Side-chain substitutions in a minibinder against a Prosthecobacter VapC family toxin

A surface that mixes nonpolar side chains with charges of both signs sets a binder the problem of covering the former without leaving the latter short of water or partners. The site considered here is such a surface, on a type II toxin-antitoxin system VapC family toxin from Prosthecobacter sp., and the binder is a helical minibinder of 90 residues. All structures and binding effects described here are computed predictions, not experimental findings.

Target sequence: MSYWDTSALAKLYLQENDSAVFRARAVQDAPINTAHVARNELRAVFLRRESEGVIQAGAALLLFQDFEADIAAGMIFIQSETAAVQQEFVKVLEQCFLAAPPVFIRTNDALHIASARVLRQADFVTADNRQRVAAAHVGLNVV

Starting binder sequence: MREGEEKLERLKRELRELIEEYEFMAEMLIKHLDIIEERGLDEEDREKYERKINMLIRLLERLRRFIRRAIEEIEEAERRIREERERERR

The predicted pose of the binder on its target:
């Protein structure tokens, strides 16, 4: 079982150089976990790719529908932003920004890490090198 | 140089990689279907394999769309090379 941030999830819907690695991992880990914030982030990712001409006009909607279908089929579990996640979010921010030297983390990055920590038993899957550093810093097993 | 020809070669390599991945995923699907038919699976294990099978089916359909797109890009690249060669001959 694993927790996937948005950078990793995007690899399942977009054809990029490393997407094959993430597709194979998704089969191995099925079902996979993420947080509610990933819905907002993936919509933005797909719309940005469309606006840049990387994918066809209208493709962002279809890719997001694929993501929603994966959730409905029970292949992706969305964790709620519970009080426990919010408490952990504050701890993650403190561990990163109050470290010497500080570890850079964005708000949504911290939400992903907090959600994964509340889950407790998940490998952390990301395609973002900054996110790998932050997740490892707070004790997640990053793959 | 033949920038269009280099792009075409790259696109063909990418298509080959997608086809190889499709074949690999199809083999995994067959193996998982065989496992689910074996005796002795408890309900928990059966449910886990069913989820993996469903993921494989959806990923295979997505790969099929990527393969079709790659073929379309190759055809477009070949068309541009032909058009450039005709202009250069005039």
């Amino acid at each position: 079982m694993s927790y996937w941030d948005t950078s990793a999830l995007a690899k399942l819907y977009l054809q990029e150089n490393d997407s094959a690695v993430f597709r194979a991992r998704a089969v191995q880990d099925a079902p996979i976990n993420t947080a509610h914030v990933a819905r907002n982030e993936l919509r933005a990712v797909f719309l940005r790719r469309e606006s840049e001409g990387v994918i066809q006009a209208g493709a962002a909607l279809l890719l997001f529908q694929d993501f929603e279908a994966d959730i409905a089929a029970g292949m992706i579990f969305i964790q709620s932003e519970t009080a426990a996640v919010q408490q952990e979010f504050v701890k993650v921010l403190e561990q990163c920004f109050l470290a010497a030297p500080p570890v850079f983390i964005r708000t949504n990055d911290a939400l992903h890490i907090a959600s994964a920590r509340v889950l407790r038993q998940a490998d952390f899957v990301t395609a973002d090198n900054r996110q790998r550093v932050a997740a490892a810093h707070v004790g997640l097993n990053v793959v | 140089m033949r920038e269009g020809e280099e792009k075409l070669e790259r696109l063909k390599r990418e298509l080959r990689e997608l086809i190889e991945e499709y074949e690999f995923m199809a083999e995994m699907l067959i193996k998982h279907l065989d496992i689910i038919e074996e005796r002795g699976l408890d309900e928990e294990d059966r449910e886990k394999y069913e989820r993996k099978i469903n993921m494989l089916i959806r990923l295979l359909e997505r790969l099929r769309r990527f393969i079709r797109r790659a073929i379309e890009e190759i055809e477009e690249a070949e068309r541009r090379i032909r058009e450039e060669r005709e202009r250069e001959r005039r």

In the starting model, binder helix 1 presents Glu21 and Met25 to target Arg23, while helix 2 runs from target Pro31 past Val27 and the acidic pair Asp66 and Asp70 to Leu14 and Gln15. Substitutions always name binder residues. Each mutant is built on and compared with the baseline, the best design so far.

With Ile30Ala, Arg51Asn and Lys52Gln, predicted binding goes up. On helix 2, Asn51 keeps the arginine's contact with target Pro31 and adds Ala30. Lys52 hydrogen-bonds to the backbone of target Val27 and Gln28, whereas Gln52 keeps the Gln28 bond and rests against Val27. Binder position 30 makes no lasting target contact in either form. Neutral amides may suit this fairly nonpolar edge, although no substitution is isolated. All three are carried forward.

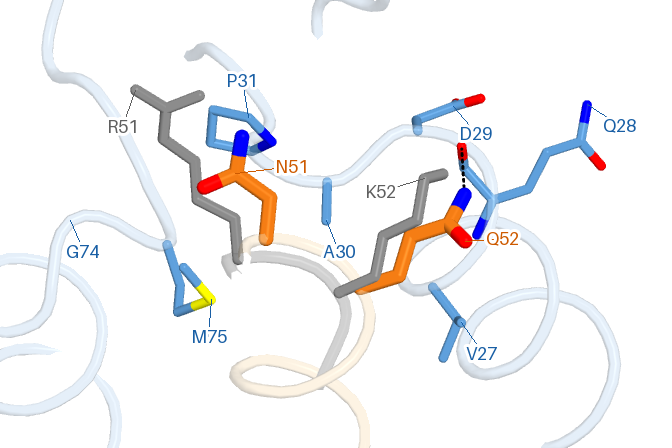
Lys52Gln and Arg51Asn beside target Val27, Gln28, Ala30 and Pro31, with old side chains in gray, new ones in orange and target residues in blue. Here and below, any dashes link polar atoms that lie close in one sampled model; the text follows the consensus of the predictions, so the two can differ.

Glu21Lys with Arg58Lys leaves the predicted hold on the target far looser, and the pose shifts. Binder position 21 loses its salt bridge to target Arg23 and meets Val27 instead. Lys58 keeps the positive charge but gives up the salt bridge to target Asp70, bonding to the backbone of Ala73. Losing both charge pairs plausibly explains the drop, and the baseline stands.

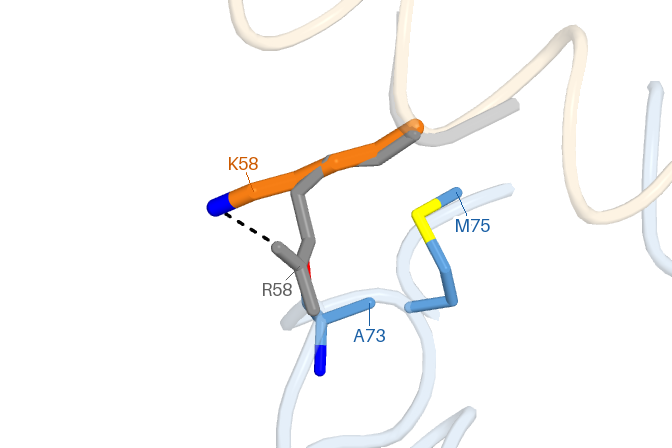
Arg58Lys near target Ala73 and Met75, with the old binder laid onto the new pose.

Predicted affinity for the His32Leu, Arg69Asn mutant stays about the same. Binder position 32 does not engage the target with either side chain. Asn69 loses the arginine's contact with target Gln56, while binder Arg58 gains a hydrogen bond to the backbone of target Ala69. The Gln56 contact seems dispensable, and neither substitution is kept.

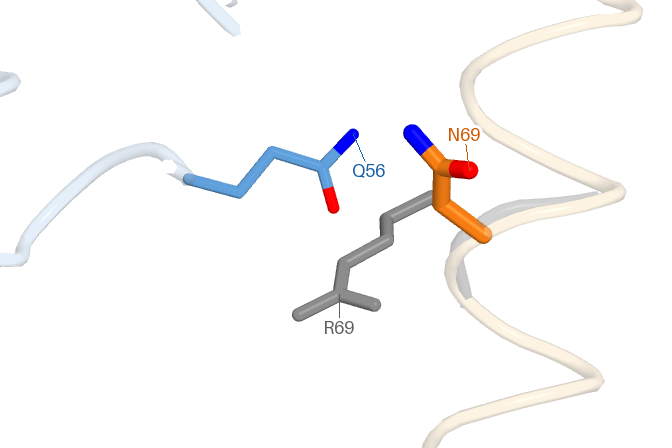
Arg69Asn and target Gln56.

When Asn51Tyr and Arg69Gln are modelled, the stability of the complex is essentially unaffected. The tyrosine ring retains target Ala30 and Pro31 and also reaches Met75. Gln69 lets go of target Gln56, and binder Leu18 loses its contact with target Gln15. The larger side chain brings no net benefit in this combination, so the baseline is unchanged.

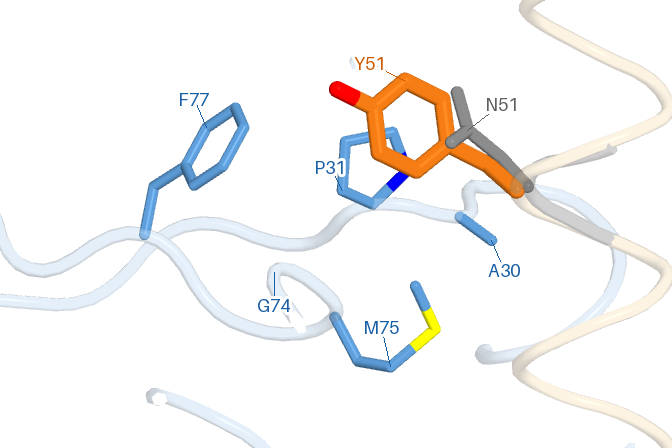
Asn51Tyr beside target Ala30, Pro31 and Met75.

In the presence of Met28Leu and Phe66Leu, predicted binding appears largely unaffected. Binder position 28 only grazes target Val27, before and after. Leu66 stays against target Gln15 but no longer reaches Leu14, which suggests that an aromatic ring is not essential at this end of helix 2. The pair is not retained.

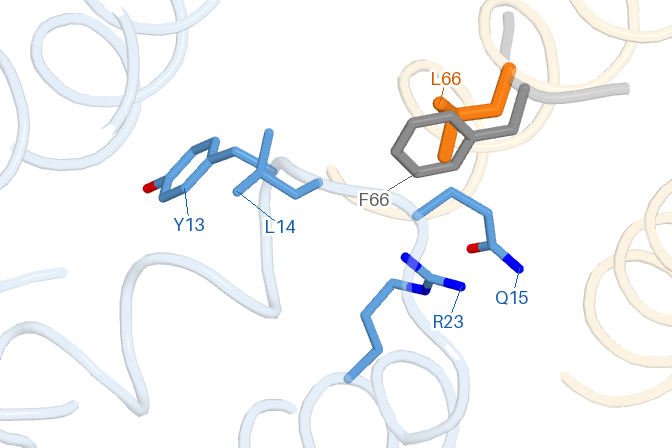
Phe66Leu with target Tyr13, Leu14, Gln15 and Arg23.

With Asn54Gly and Glu61Pro, computed binding goes up. Asn54 lies against target Met75, which glycine only brushes, and binder position 61 has no persistent target contact either way. Elsewhere, binder Phe66 gains contact with target Arg23, and binder Arg62 loses its salt bridge to target Asp66. These contacts do not readily explain the gain, particularly as glycine and proline usually destabilize helices. Both substitutions enter the baseline.

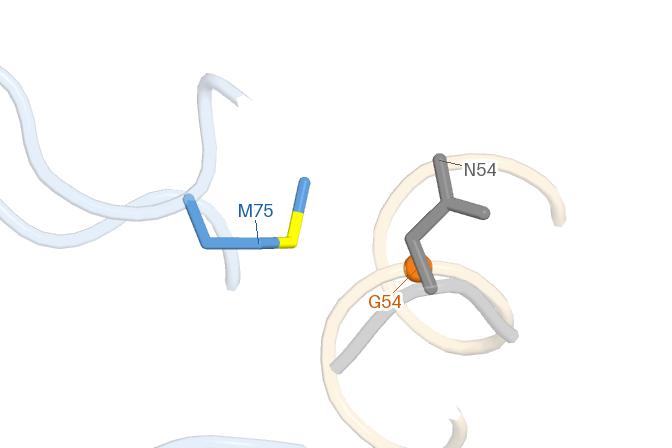
Asn54Gly beside target Met75.

Glu21Arg, Arg58Leu and Phe66Gln leave the modelled hold far looser, and the binder cannot be placed reliably. The substitutions remove the side chains that form salt bridges with target Arg23 and Asp70, along with a ring lying against target Tyr13, Leu14, Gln15 and Arg23. Repulsion between the new arginine and target Arg23 is plausible, but the new contacts are unknown. The mutant is discarded.

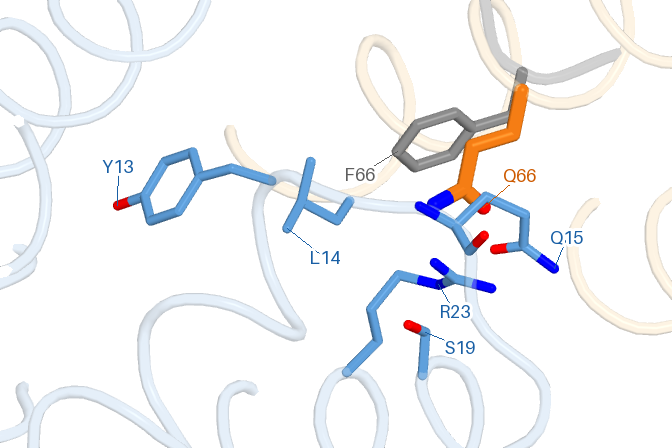
Phe66Gln near target Tyr13, Leu14, Gln15 and Arg23, with the mutant laid onto the earlier design's pose.

Predicted affinity for the Gln52Met, Gly54Pro, Arg58His mutant goes down. Met52 still touches target Val27 but loses the hydrogen bond to the Gln28 backbone, and Pro54 meets target Met75. His58 contacts target Ala69 and Met75 and offers Asp70 a hydrogen bond in place of a salt bridge. Weaker polar pairing or another proline in helix 2 could be responsible, and the baseline stands.

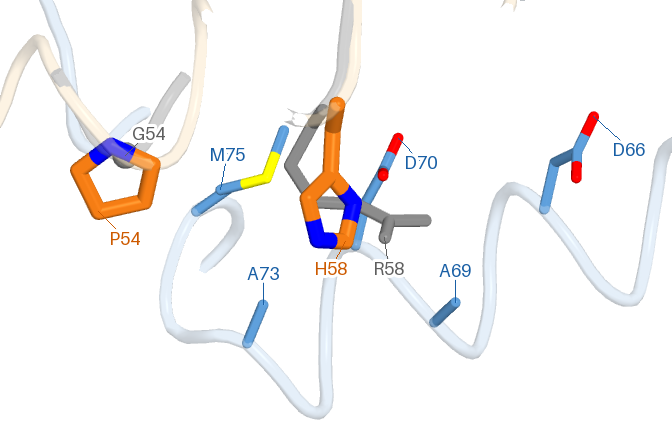
Arg58His and Gly54Pro with target Ala69, Asp70 and Met75.

When Leu18Trp, Arg58Asp and Arg62Phe are modelled, the complex is strongly destabilized. Asp58 puts a negative charge next to target Asp70. Phe62 lies against target Tyr13 and Asp66 but forfeits the arginine's salt bridge to Asp70 and its hydrogen bond to the Leu12 backbone. Trp18 makes fuller contact with target Gln15, which apparently cannot offset leaving Asp70 without either positive partner. Nothing is carried forward.

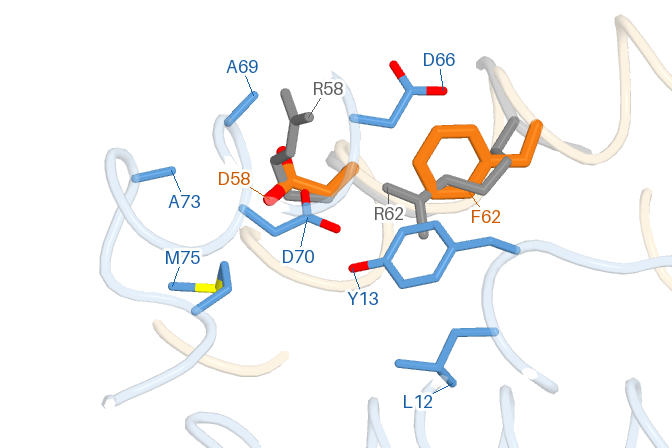
Arg62Phe and Arg58Asp with target Leu12, Tyr13, Asp66 and Asp70.

In the presence of Met25Phe, Glu27Ala and Leu63Ile, computed binding appears about the same. Phe25 extends the methionine's contact with target Arg23 to Ala24 and Val27. Ile63 meets target Arg23 as the leucine does, and binder position 27 stays out of the interface. Binder Glu14 also gains a hydrogen bond to target Gln15. The added contacts yield no clear advantage, and the baseline remains.

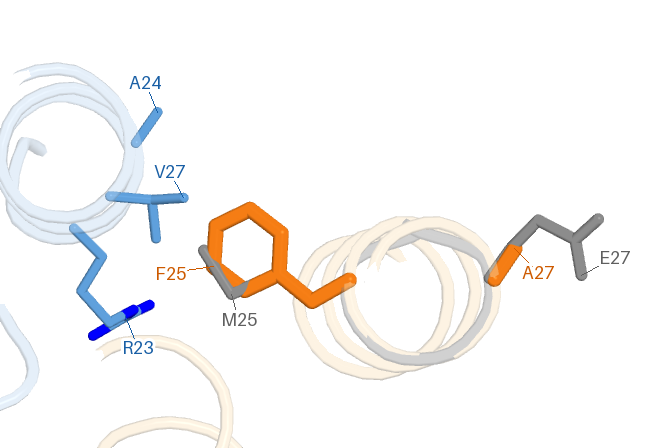
Met25Phe and Glu27Ala with target Arg23, Ala24 and Val27.

With Arg62Met, Leu63Lys and Arg69Asn, predicted binding goes down. Met62 touches target Tyr13 and Asp66 without the arginine's polar bonds, and binder position 69 still only skims target Gln56. Lys63 brings a positive charge close to target Arg23, which loses its contacts with binder Met25 and Leu59. Repulsion and disturbed packing around that arginine are a likely cause, and the mutant is set aside.

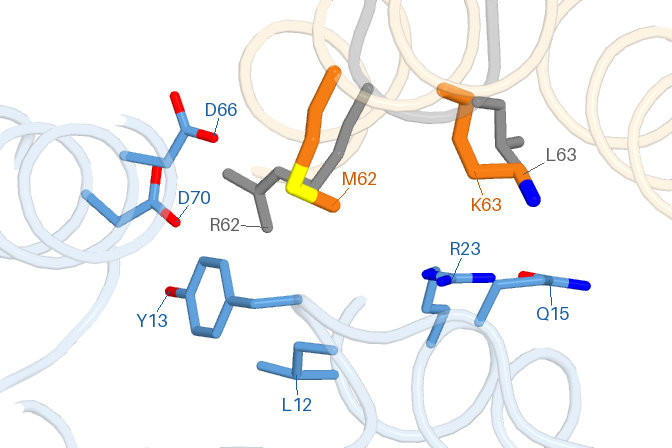
Arg62Met and Leu63Lys with target Tyr13, Arg23, Asp66 and Asp70.

Met55Ile with Leu56Asp leaves the predicted hold far looser. Ile55 meets the same target residues as the methionine, namely Ala26, Val27, Ala30 and Met75, and Asp56 remains against target Val27. Binder Met25 loses contact with target Arg23. With the neighbours so similar, the cost probably lies in pressing a carboxylate against a nonpolar side chain, although the branched isoleucine may also fit less well. Neither is kept.

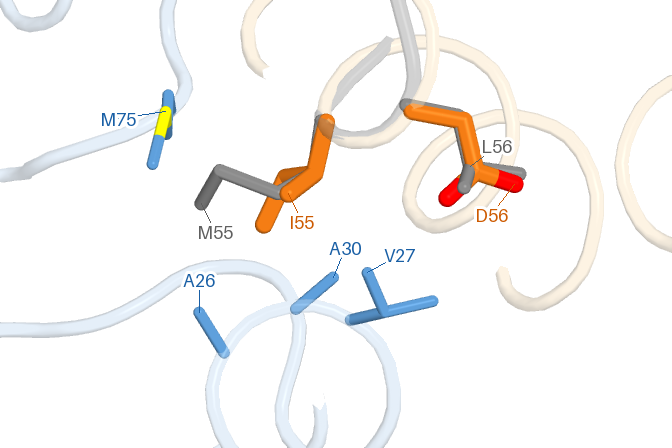
Met55Ile and Leu56Asp with target Ala26, Val27, Ala30 and Met75.

Predicted affinity for the Glu21Leu, Met55Glu mutant goes down sharply, and no dependable binding arrangement emerges. Leucine cannot reproduce the salt bridge from binder Glu21 to target Arg23. In the baseline pose, Glu55 would put a charge among the nonpolar target residues Ala26, Val27, Ala30 and Met75. Either change could account for the loss, and the baseline stands.

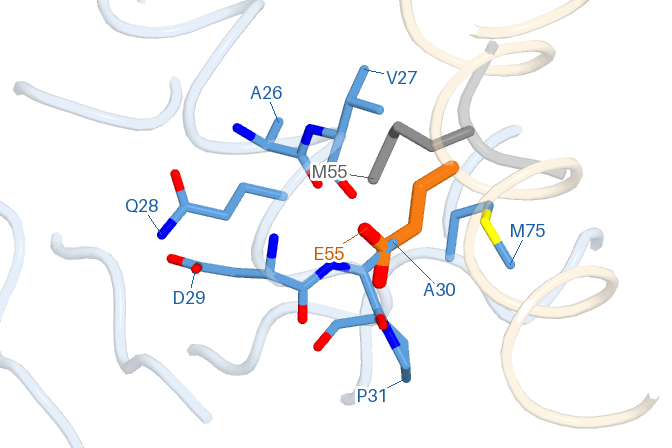
Met55Glu near target Ala26, Val27, Ala30 and Met75, with the mutant laid onto the earlier design's pose.

When Leu59Ile, Arg62Met and Leu63Met are modelled, the complex is about as stable as before. Ile59 and Met63 preserve nonpolar contact with target Arg23. Met62 stays on target Tyr13 but loses the bonds to Leu12 and Asp70, while binder Met55 gains contact with target Ile32. Binder Arg62 thus seems replaceable in this setting, which points to Leu63Lys as the likelier liability in the earlier mutant containing Arg62Met. The baseline is unchanged.

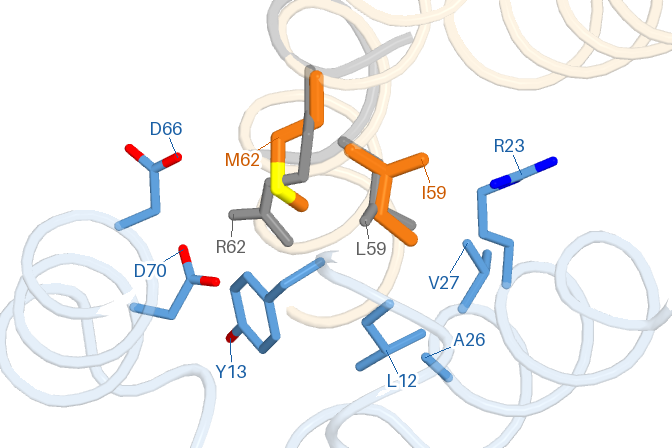
Arg62Met and Leu59Ile with target Leu12, Tyr13, Arg23 and Asp70.

In the presence of Leu56Ile and Leu59Lys, predicted binding appears diminished. Ile56 still meets target Val27, Lys59 still lies along target Arg23, and binder Met25 gains contact with Val27. The contacts alone do not explain the decline, but a positive side chain beside the target arginine may be unfavorable, as suspected at binder position 63. The pair is dropped.

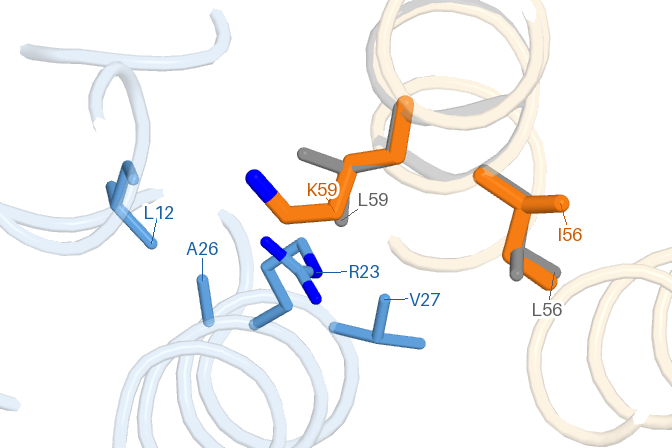
Leu59Lys and Leu56Ile with target Arg23, Ala26 and Val27.

With Met55Ile, Arg58Val and Leu59Asp, computed binding goes down steeply. Ile55 keeps the methionine's neighbours, but Val58 touches only target Met75 and cannot pair with Asp70. Asp59 makes just glancing contact with target Arg23 and Val27. Binder Arg62 gains a salt bridge to target Asp66 and loses its bond to the Leu12 backbone. The lost charge pair and thinner cover over target Arg23 may both contribute, and the baseline stays.

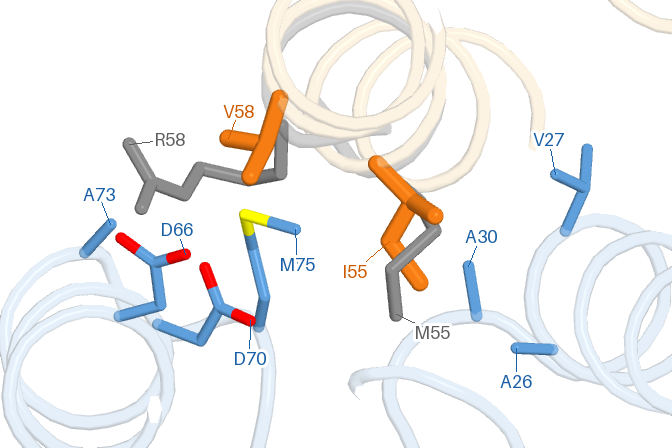
Met55Ile and Arg58Val with target Ala26, Val27, Asp70 and Met75.

Arg58Glu, Arg65Met and Phe66Tyr leave the predicted hold looser. Glu58 sets a like charge near target Asp70, and Met65 loses the salt bridge to target Asp66. Tyr66 hydrogen-bonds to that aspartate but keeps only target Gln15 among the ring's former neighbours. Binder Arg62 again trades its bond to target Leu12 for a salt bridge to Asp66. These new bonds seem insufficient to offset the poorer charge match, and the mutant is not kept.

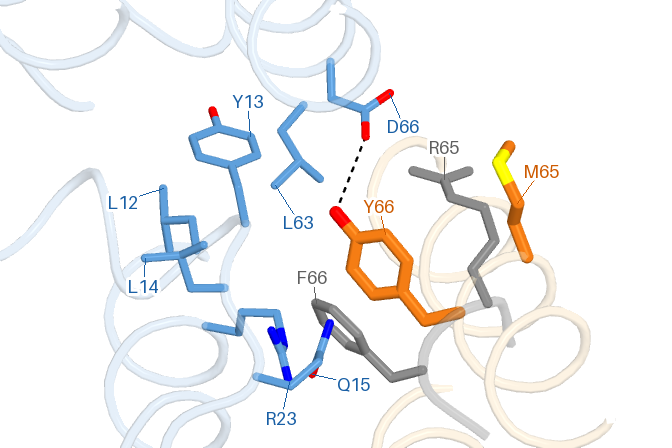
Phe66Tyr and Arg65Met with target Tyr13, Leu14, Gln15 and Asp66.

The best design overall carries Ile30Ala, Arg51Asn, Lys52Gln, Asn54Gly and Glu61Pro. It is predicted to bind better than the starting design, and its interface is modelled with confidence.

Final binder sequence: MREGEEKLERLKRELRELIEEYEFMAEMLAKHLDIIEERGLDEEDREKYENQIGMLIRLLPRLRRFIRRAIEEIEEAERRIREERERERR

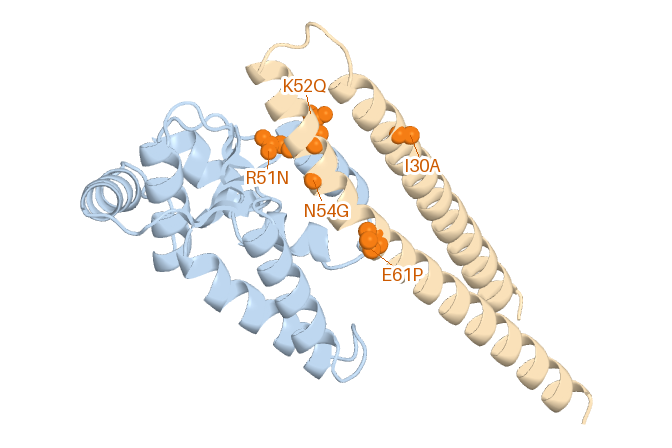
The whole final complex, with the target in pale blue, the binder in pale orange and side chains that differ from the start as orange spheres.

The predictions favor a binder that answers the target's charges, with glutamate at position 21 facing target Arg23 and arginine at position 58 facing target Asp70. Every mutant that alters either position fares worse, although each also carries other substitutions. Binder Arg62 and Arg65 add salt bridges to target Asp70 and Asp66, respectively. Methionine can be tolerated at position 62, and the separate contribution of Arg65 is unresolved.

Between these charges, the predictions favor nonpolar side chains: binder Met55 against target Ala26, Val27, Ala30 and Met75, binder Leu56 against target Val27, and leucine or a similar residue at binder positions 59 and 63 along target Arg23. Binder position 25 accepts methionine or phenylalanine, and position 66 phenylalanine or leucine. The amides at binder positions 51 and 52, like Gly54 and Pro61, are supported only as parts of the combinations in which they appear. The features to avoid, on these predictions, are positive charge beside target Arg23, negative charge beside target Asp70, and carboxylates at binder positions 55, 56 and 59.